Mutations in a minibinder against ribosomal protein bS20

The binder covered a largely helical surface of bS20, a small ribosomal subunit protein from Xanthomonadaceae, where a hydrophobic patch was bordered by charged and polar side chains. All structures were computed, and each effect reflects a model's rating of the interface rather than a measurement.

Target sequence: MANIKSAKKRVKQTVVRNERNTAQRSMLRTAVKKVIKALSIKDIAGAETAFAVAQPILDRFSSRGLIHKNKAARHKSRLTARIKALKTA

Starting binder, 64 residues: SEARRRRLEAEAERLMDAIYRLFARIVRAFTRDRDSPEGERLIRRLYRAIARLDEVLEALDALQ

This is the structural model for those sequences.
């Protein structure tokens, strides 16, 4: 006889996880729109702030095995260093 | 399928790399020239890359 209680728990956990992913994608879209807007008015600091919101969302997708996390971290470090260099120039 | 998952993961990786590179190029273009037409073109490319990444990530979630 199937374990109905365990099956109900799995379904509930899946629904909660899917809702969180949908919210994370929505937050990513919002952060990206702010990045684009800031860049359009040449607000580099604003663009960096908006991109910093997007970075943990991207890292979360990477940590679930969807994207190689070492590559995502390396790209993030490269971008931060380049932005810092531009700001000091 | 595993093959479809692999293709989507590879596309997501390429898109993330492109997004980071586009952002850096845009910052550089506007630092050199506030009215850079290249900067404006790159913003449109960045938007399209991010929109496609969102689609790819949604498709990957559907496979789980």
């Amino acid at each position: 006889m199937a374990n109905i209680k365990s099956a109900k728990k799995r379904v509930k956990q899946t629904v909660v996880r899917n809702e969180r992913n949908t919210a994370q994608r929505s937050m990513l879209r919002t952060a990206v729109k702010k990045v684009i807007k800031a860049l359009s008015i040449k607000d580099i600091a604003g663009a960096e702030t908006a991109f910093a919101v997007a970075q943990p969302i991207l890292d979360r997708f990477s940590s679930r095995g969807l994207i190689h996390k070492n590559k995502a971290a390396r790209h993030k470090s490269r971008l931060t260093a380049r932005i810092k260099a531009l700001k000091t120039a | 399928s595993e093959a479809r998952r692999r293709r989507l993961e590879a596309e997501a990786e390429r898109l993330m790399d492109a997004i980071y590179r586009l952002f850096a190029r845009i910052v550089r273009a506007f630092t050199r020239d506030r009215d850079s037409p290249e900067g404006e073109r790159l913003i449109r490319r960045l938007y399209r890359a991010i929109a496609r990444l969102d689609e790819v990530l949604e498709a990957l979630d559907a496979l789980q």

The binder lay across this surface with two helices joined by a loop. Its first helix presented Met16, Tyr20, Phe23 and Ile26 to target residues including Leu39, Phe51 and Leu58. Its second helix covered target Val32 and Ile36 and carried acidic groups toward target Arg25 and Arg29. Each step introduced mutations into the template, meaning the best design up to that point, and was compared with it.

Step 1. D54G+D61V in the binder was expected to lower affinity for the target, and was not kept. Binder Asp54 had formed a salt bridge with target Arg29, and binder Asp61 with target Arg25 and Arg64. The variant could not be placed reliably on the target. Lost charge pairing was a plausible cause, as was helix destabilization by glycine, but the two mutations were not tested separately.

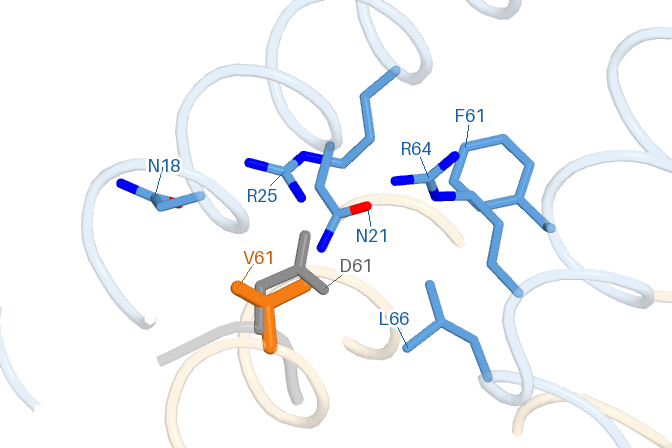
Binder mutation D61V, with the old side chain in gray, the new one in orange, and target residues including Asn21, Arg25 and Arg64 in blue. Throughout, dashed lines are the polar contacts of just the one model drawn; only those that persist from model to model count as bonds in the text.

Step 2. With T31R, predicted affinity was raised, and the variant became the template. Binder Thr31, in the first helix, had made no consistent contact, whereas the longer, positively charged arginine formed a salt bridge with target Glu48, which probably contributed to the gain. Elsewhere, binder Tyr20 gained a hydrogen bond to target Asp59, binder Phe30 met target Ile44, and binder Arg34 hydrogen-bonded to the backbone of target Lys42. Binder Asp17 and Tyr20 lost contact with target His75.

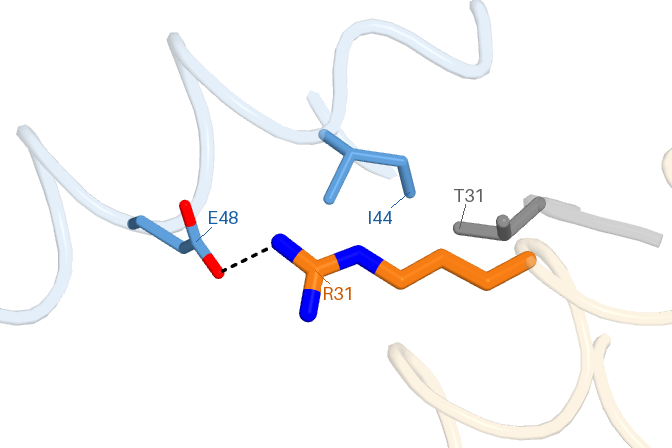
Binder mutation T31R, shown with target Ile44 and Glu48.

Step 3. For Y47W, modelled binding held, and the template was unchanged. Tyrosine and tryptophan at this second-helix position both rested against target Ile36. The larger ring was apparently accommodated, but it found no additional partner.

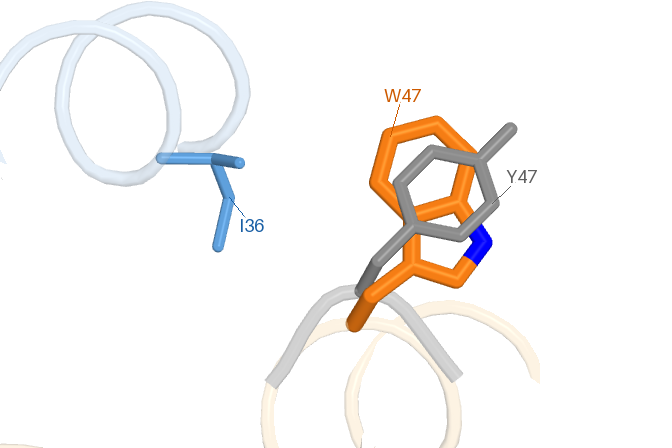
Binder mutation Y47W beside target Ile36.

Step 4. As a result of F23L+R31H, computed affinity decreased sharply, and the pair was discarded. Binder Phe23, in the first helix, had sat among target Val35, Leu39, Ala47, Glu48 and Phe51, while binder Arg31 had paired with that same glutamate. No dependable complex was obtained for the variant. Leucine would fill less space, and the shorter, mostly neutral histidine would be a poor salt-bridge partner, but this step alone could not apportion the loss.

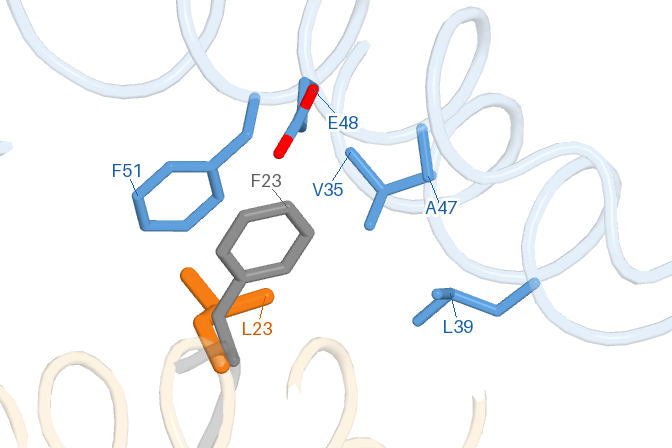
Binder mutation F23L, overlaid on the template's pose, with target Val35, Leu39, Ala47, Glu48 and Phe51.

Step 5. E13D+F30Y left the design a weaker binder in the prediction, and was not retained. Binder Glu13 had contacted target His68 and formed a salt bridge with target Lys71, while the shorter aspartate only grazed target Leu66. Tyrosine at binder position 30 kept the phenylalanine's contacts with target Lys42 and Ile44. Binder Ile19, Val27 and Leu46 lost their respective contacts with target Phe51, Ile44 and Ile36, suggesting a looser fit to which either mutation could have contributed.

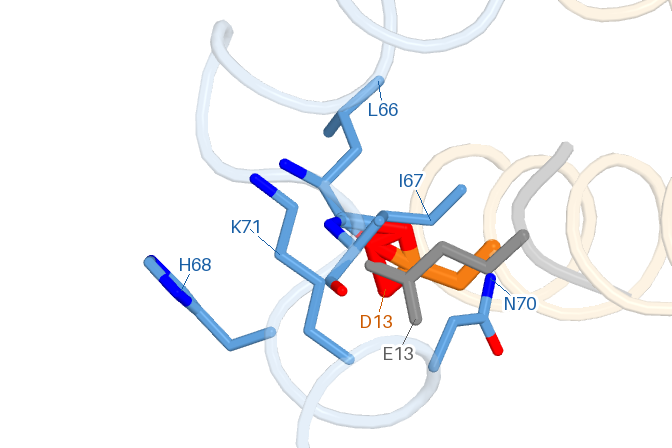
Binder mutation E13D near target Leu66, His68 and Lys71.

Step 6. F23D+E40L, when placed in the template, seemed highly unfavorable to modelled binding and was dropped. The mutations removed the binder's Phe23 ring and the salt bridge from binder Glu40 to target Lys42, and the resulting binding mode was uncertain. Burying a carboxylate in a mostly nonpolar site next to target Glu48 would probably be costly, although the share due to E40L was unknown.

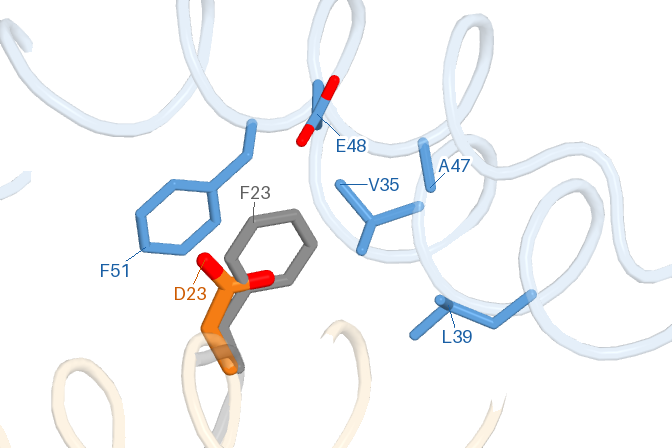
Binder mutation F23D, superimposed on the template's pose, among target Val35, Leu39, Ala47, Glu48 and Phe51.

Step 7. F23M was expected to lower affinity greatly, so the template kept its phenylalanine. The variant had no trustworthy placement from which to read new contacts. Methionine is hydrophobic but slender and flexible, which suggested that the site between target Leu39 and Phe51 needed the bulk or flat shape of a ring as well as nonpolar character.

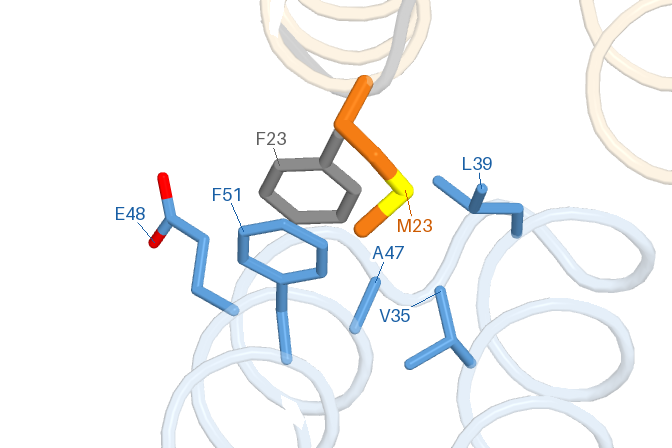
Binder mutation F23M, overlaid on the template's pose, with target Val35, Leu39, Ala47, Glu48 and Phe51.

Step 8. With F30Y alone, predicted affinity was lowered, and the template stood. Binder Tyr30, late in the first helix, retained the contacts with target Lys42 and Ile44 and added target Leu39, while binder Leu46 parted from target Ile36. The contacts did not clearly explain the decline, though the hydroxyl may have been poorly suited to its nonpolar neighbors. F30Y could therefore have accounted for the loss in step 5, leaving the effect of E13D unresolved.

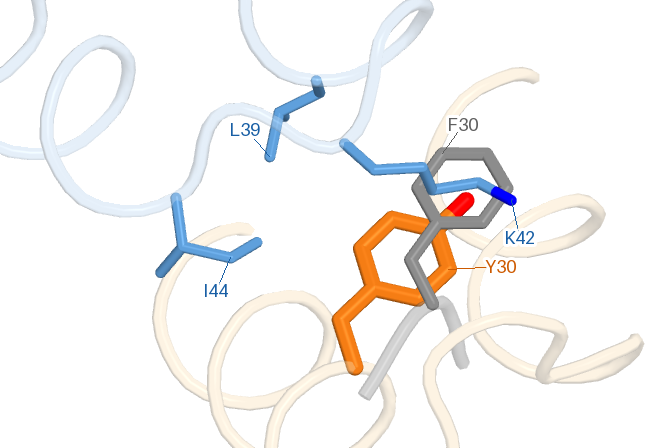
Binder mutation F30Y with target Leu39, Lys42 and Ile44.

Step 9. For F23L alone, computed binding worsened severely, and the mutation was rejected. The packing of binder Phe23 around target Val35, Leu39 and Phe51 gave way to a poorly defined complex. This mutation was thus sufficient for a loss like that in step 4, without R31H. As with methionine, an aliphatic side chain apparently could not replace the aromatic ring.

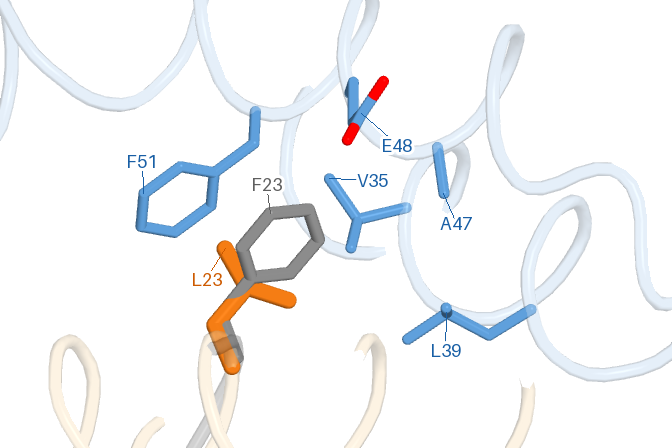
Binder mutation F23L, superimposed on the template's pose, among target Val35, Leu39, Ala47, Glu48 and Phe51.

Step 10. As a result of F30Y+L46V, predicted affinity decreased steeply, and neither mutation was kept. Binder Phe30 had lain against target Lys42 and Ile44, and binder Leu46 against target Ile36; the variant's contacts could not be assigned with confidence. The loss exceeded that from F30Y alone, implicating L46V at least in this background. Valine's shorter reach and lower helix propensity were possible reasons.

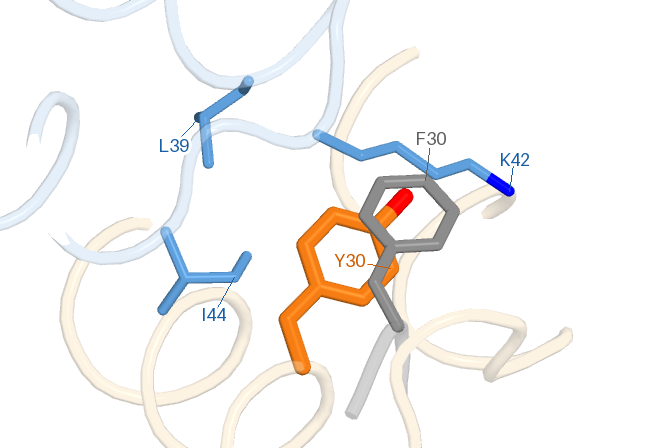
Binder mutation F30Y beside target Leu39, Lys42 and Ile44.

Step 11. I26T left the design a weaker binder in the model and was not adopted. Threonine still touched target Leu39, as isoleucine had, but offered a smaller and more polar surface. Binder Ile19 and Val27 lost contact with target Phe51 and Ile44, respectively, although binder Arg31 now reached the latter. Poorer hydrophobic packing along the first helix was a likely explanation.

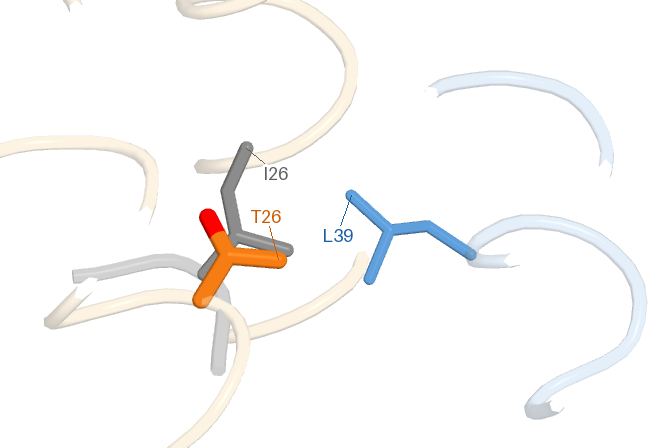
Binder mutation I26T beside target Leu39.

Step 12. I50F seemed favorable to predicted binding and was carried forward with T31R. Binder Ile50, in the second helix, had contacted target Val32. Phenylalanine preserved that contact and extended to target Leu58, so the larger side chain probably filled the nonpolar space between them more completely.

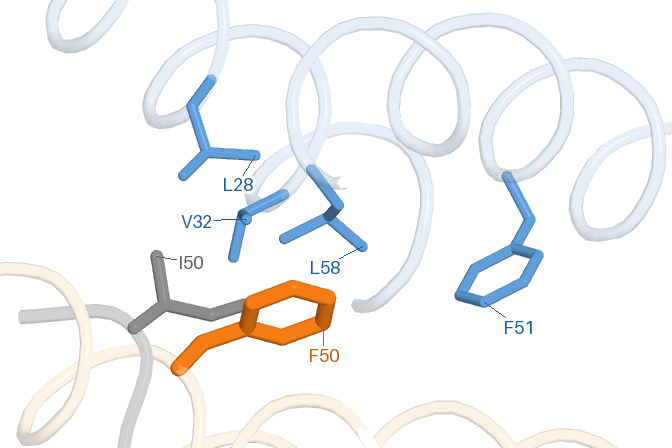
Binder mutation I50F with target Leu28, Val32, Phe51 and Leu58.

Step 13. M16I+I43F was expected to raise affinity, and both mutations entered the template. Binder Ile16 kept methionine's contacts with target Leu58 and Ser62 and added target Phe61. Binder Phe43 kept those with target Ile36 and Leu39 and added target Ser40. Binder Val27 and Arg31 also reached target Glu48 and Ile44, respectively, and binder Gln64 hydrogen-bonded to target Arg17, while binder Leu46 left target Ile36. Broader packing plausibly explained the gain, but neither mutation could be credited individually.

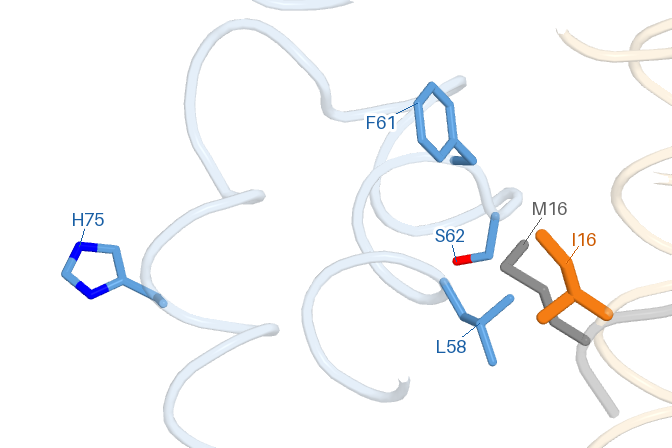
Binder mutation M16I with target Leu58, Phe61, Ser62 and His75.

Step 14. With R34P, computed affinity was neither appreciably raised nor lowered, and the template retained arginine. In the binder's loop, Arg34 had lain against target Lys42 and hydrogen-bonded to it through both side chain and backbone. Proline preserved only the backbone bond, suggesting that the arginine side chain contributed little.

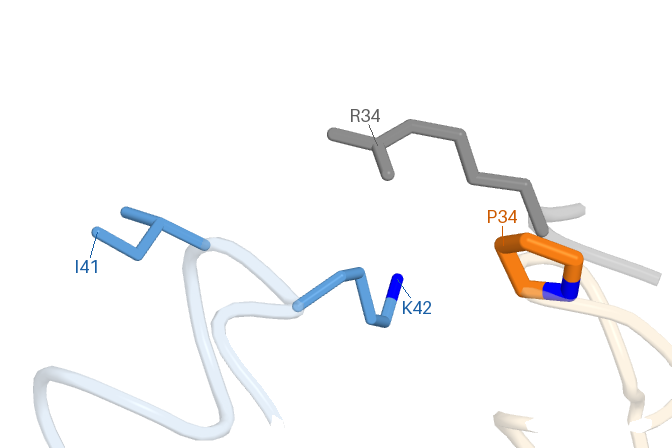
Binder mutation R34P near target Ile41 and Lys42.

Step 15. For D35E, predicted binding held, and the template was left as it was. Neither aspartate nor glutamate at this loop position engaged the target consistently. Lengthening the side chain while conserving its charge presumably changed little at the interface.

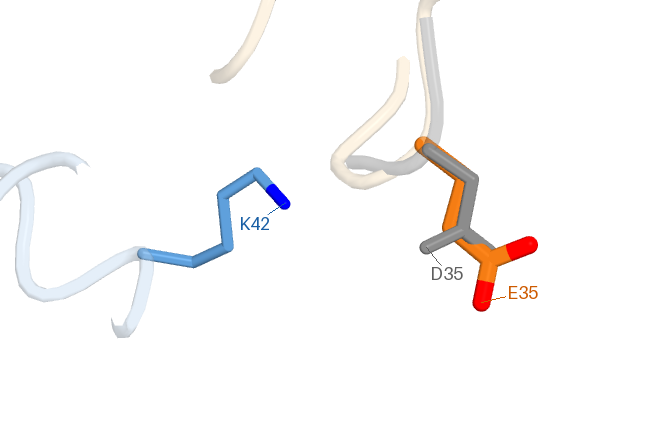
Binder mutation D35E, shown with target Lys42.

Step 16. After Y47F, modelled affinity held, and the mutation was not carried forward. The ring still lay against target Ile36, although the distant hydrogen bond from binder Gln64 to target Arg17 disappeared. Together with step 3, this suggested that binder position 47 accepted different aromatic rings and did not need the hydroxyl.

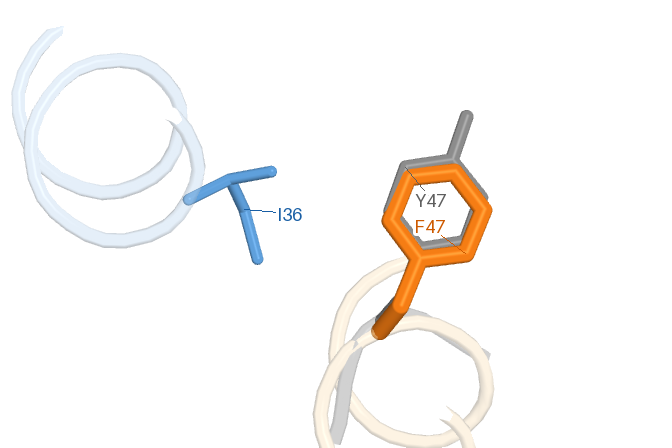
Binder mutation Y47F beside target Ile36.

Step 17. Y20H+E58Y left the design an about equally good binder by prediction, and the template was unchanged. Binder Tyr20 had contacted target Phe51 and Gln55 and hydrogen-bonded to target Asp59, whereas histidine lay against target Phe51 and Leu58. Binder position 58 only brushed target Arg25 with either side chain. Binder Glu13 lost a hydrogen bond to target Ser63, and binder Gln64 parted from target Arg17. These polar contacts appeared dispensable, though compensation between the mutations could not be excluded.

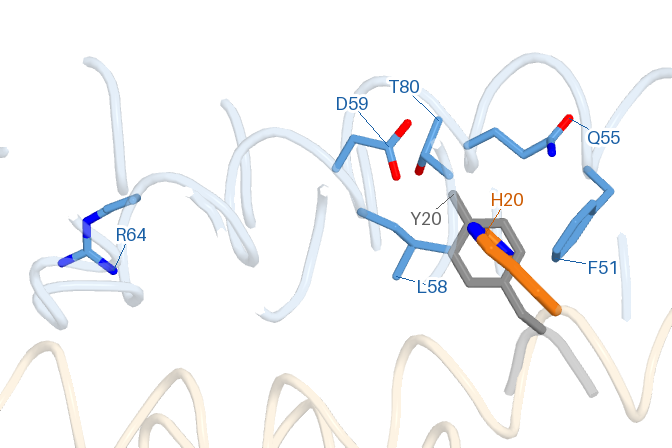
Binder mutation Y20H with target residues including Phe51, Gln55, Leu58 and Asp59.

The best design overall was the template from step 13, which carried M16I+T31R+I43F+I50F. It had a confidently modelled interface and was predicted to bind far better than the starting design.

Final binder: SEARRRRLEAEAERLIDAIYRLFARIVRAFRRDRDSPEGERLFRRLYRAFARLDEVLEALDALQ

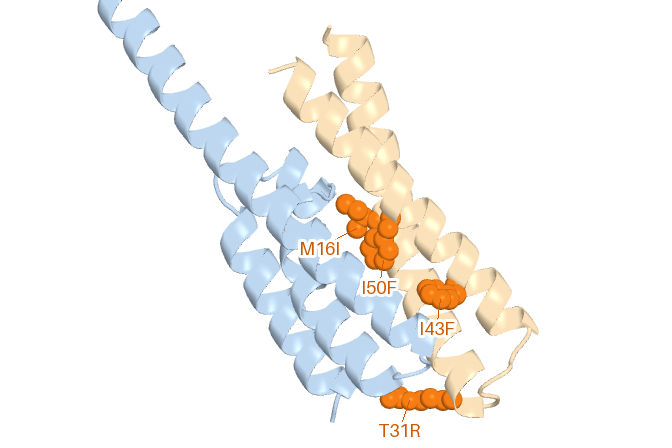
The final complex, with the target in pale blue, the binder in pale orange, and side chains that differ from the start as orange spheres.

The predictions favored a well-filled hydrophobic center with complementary charges around it. The clearest preference was for phenylalanine at binder position 23, facing target Val35, Leu39, Ala47 and Phe51. Nearby, they favored binder Ile26 against target Leu39 and binder Phe30 against target Lys42 and Ile44. Phenylalanine was preferred to isoleucine at binder position 50, over target Val32, and binder Ile16 and Phe43 were favored as a pair. At the edges, the predictions supported binder Arg31 opposite target Glu48 and, on evidence from a joint replacement, binder Asp54 and Asp61 opposite target Arg29 and Arg25.

The changes to avoid, according to the predictions, were leucine or methionine at binder position 23, probably aspartate there as well, and the more polar threonine at 26 and tyrosine at 30. Valine at binder position 46 was also disfavored, at least alongside Tyr30. Binder position 47 tolerated each aromatic residue tried, and the mutations at loop positions 34 and 35, like the pair at 20 and 58, made little difference to predicted binding.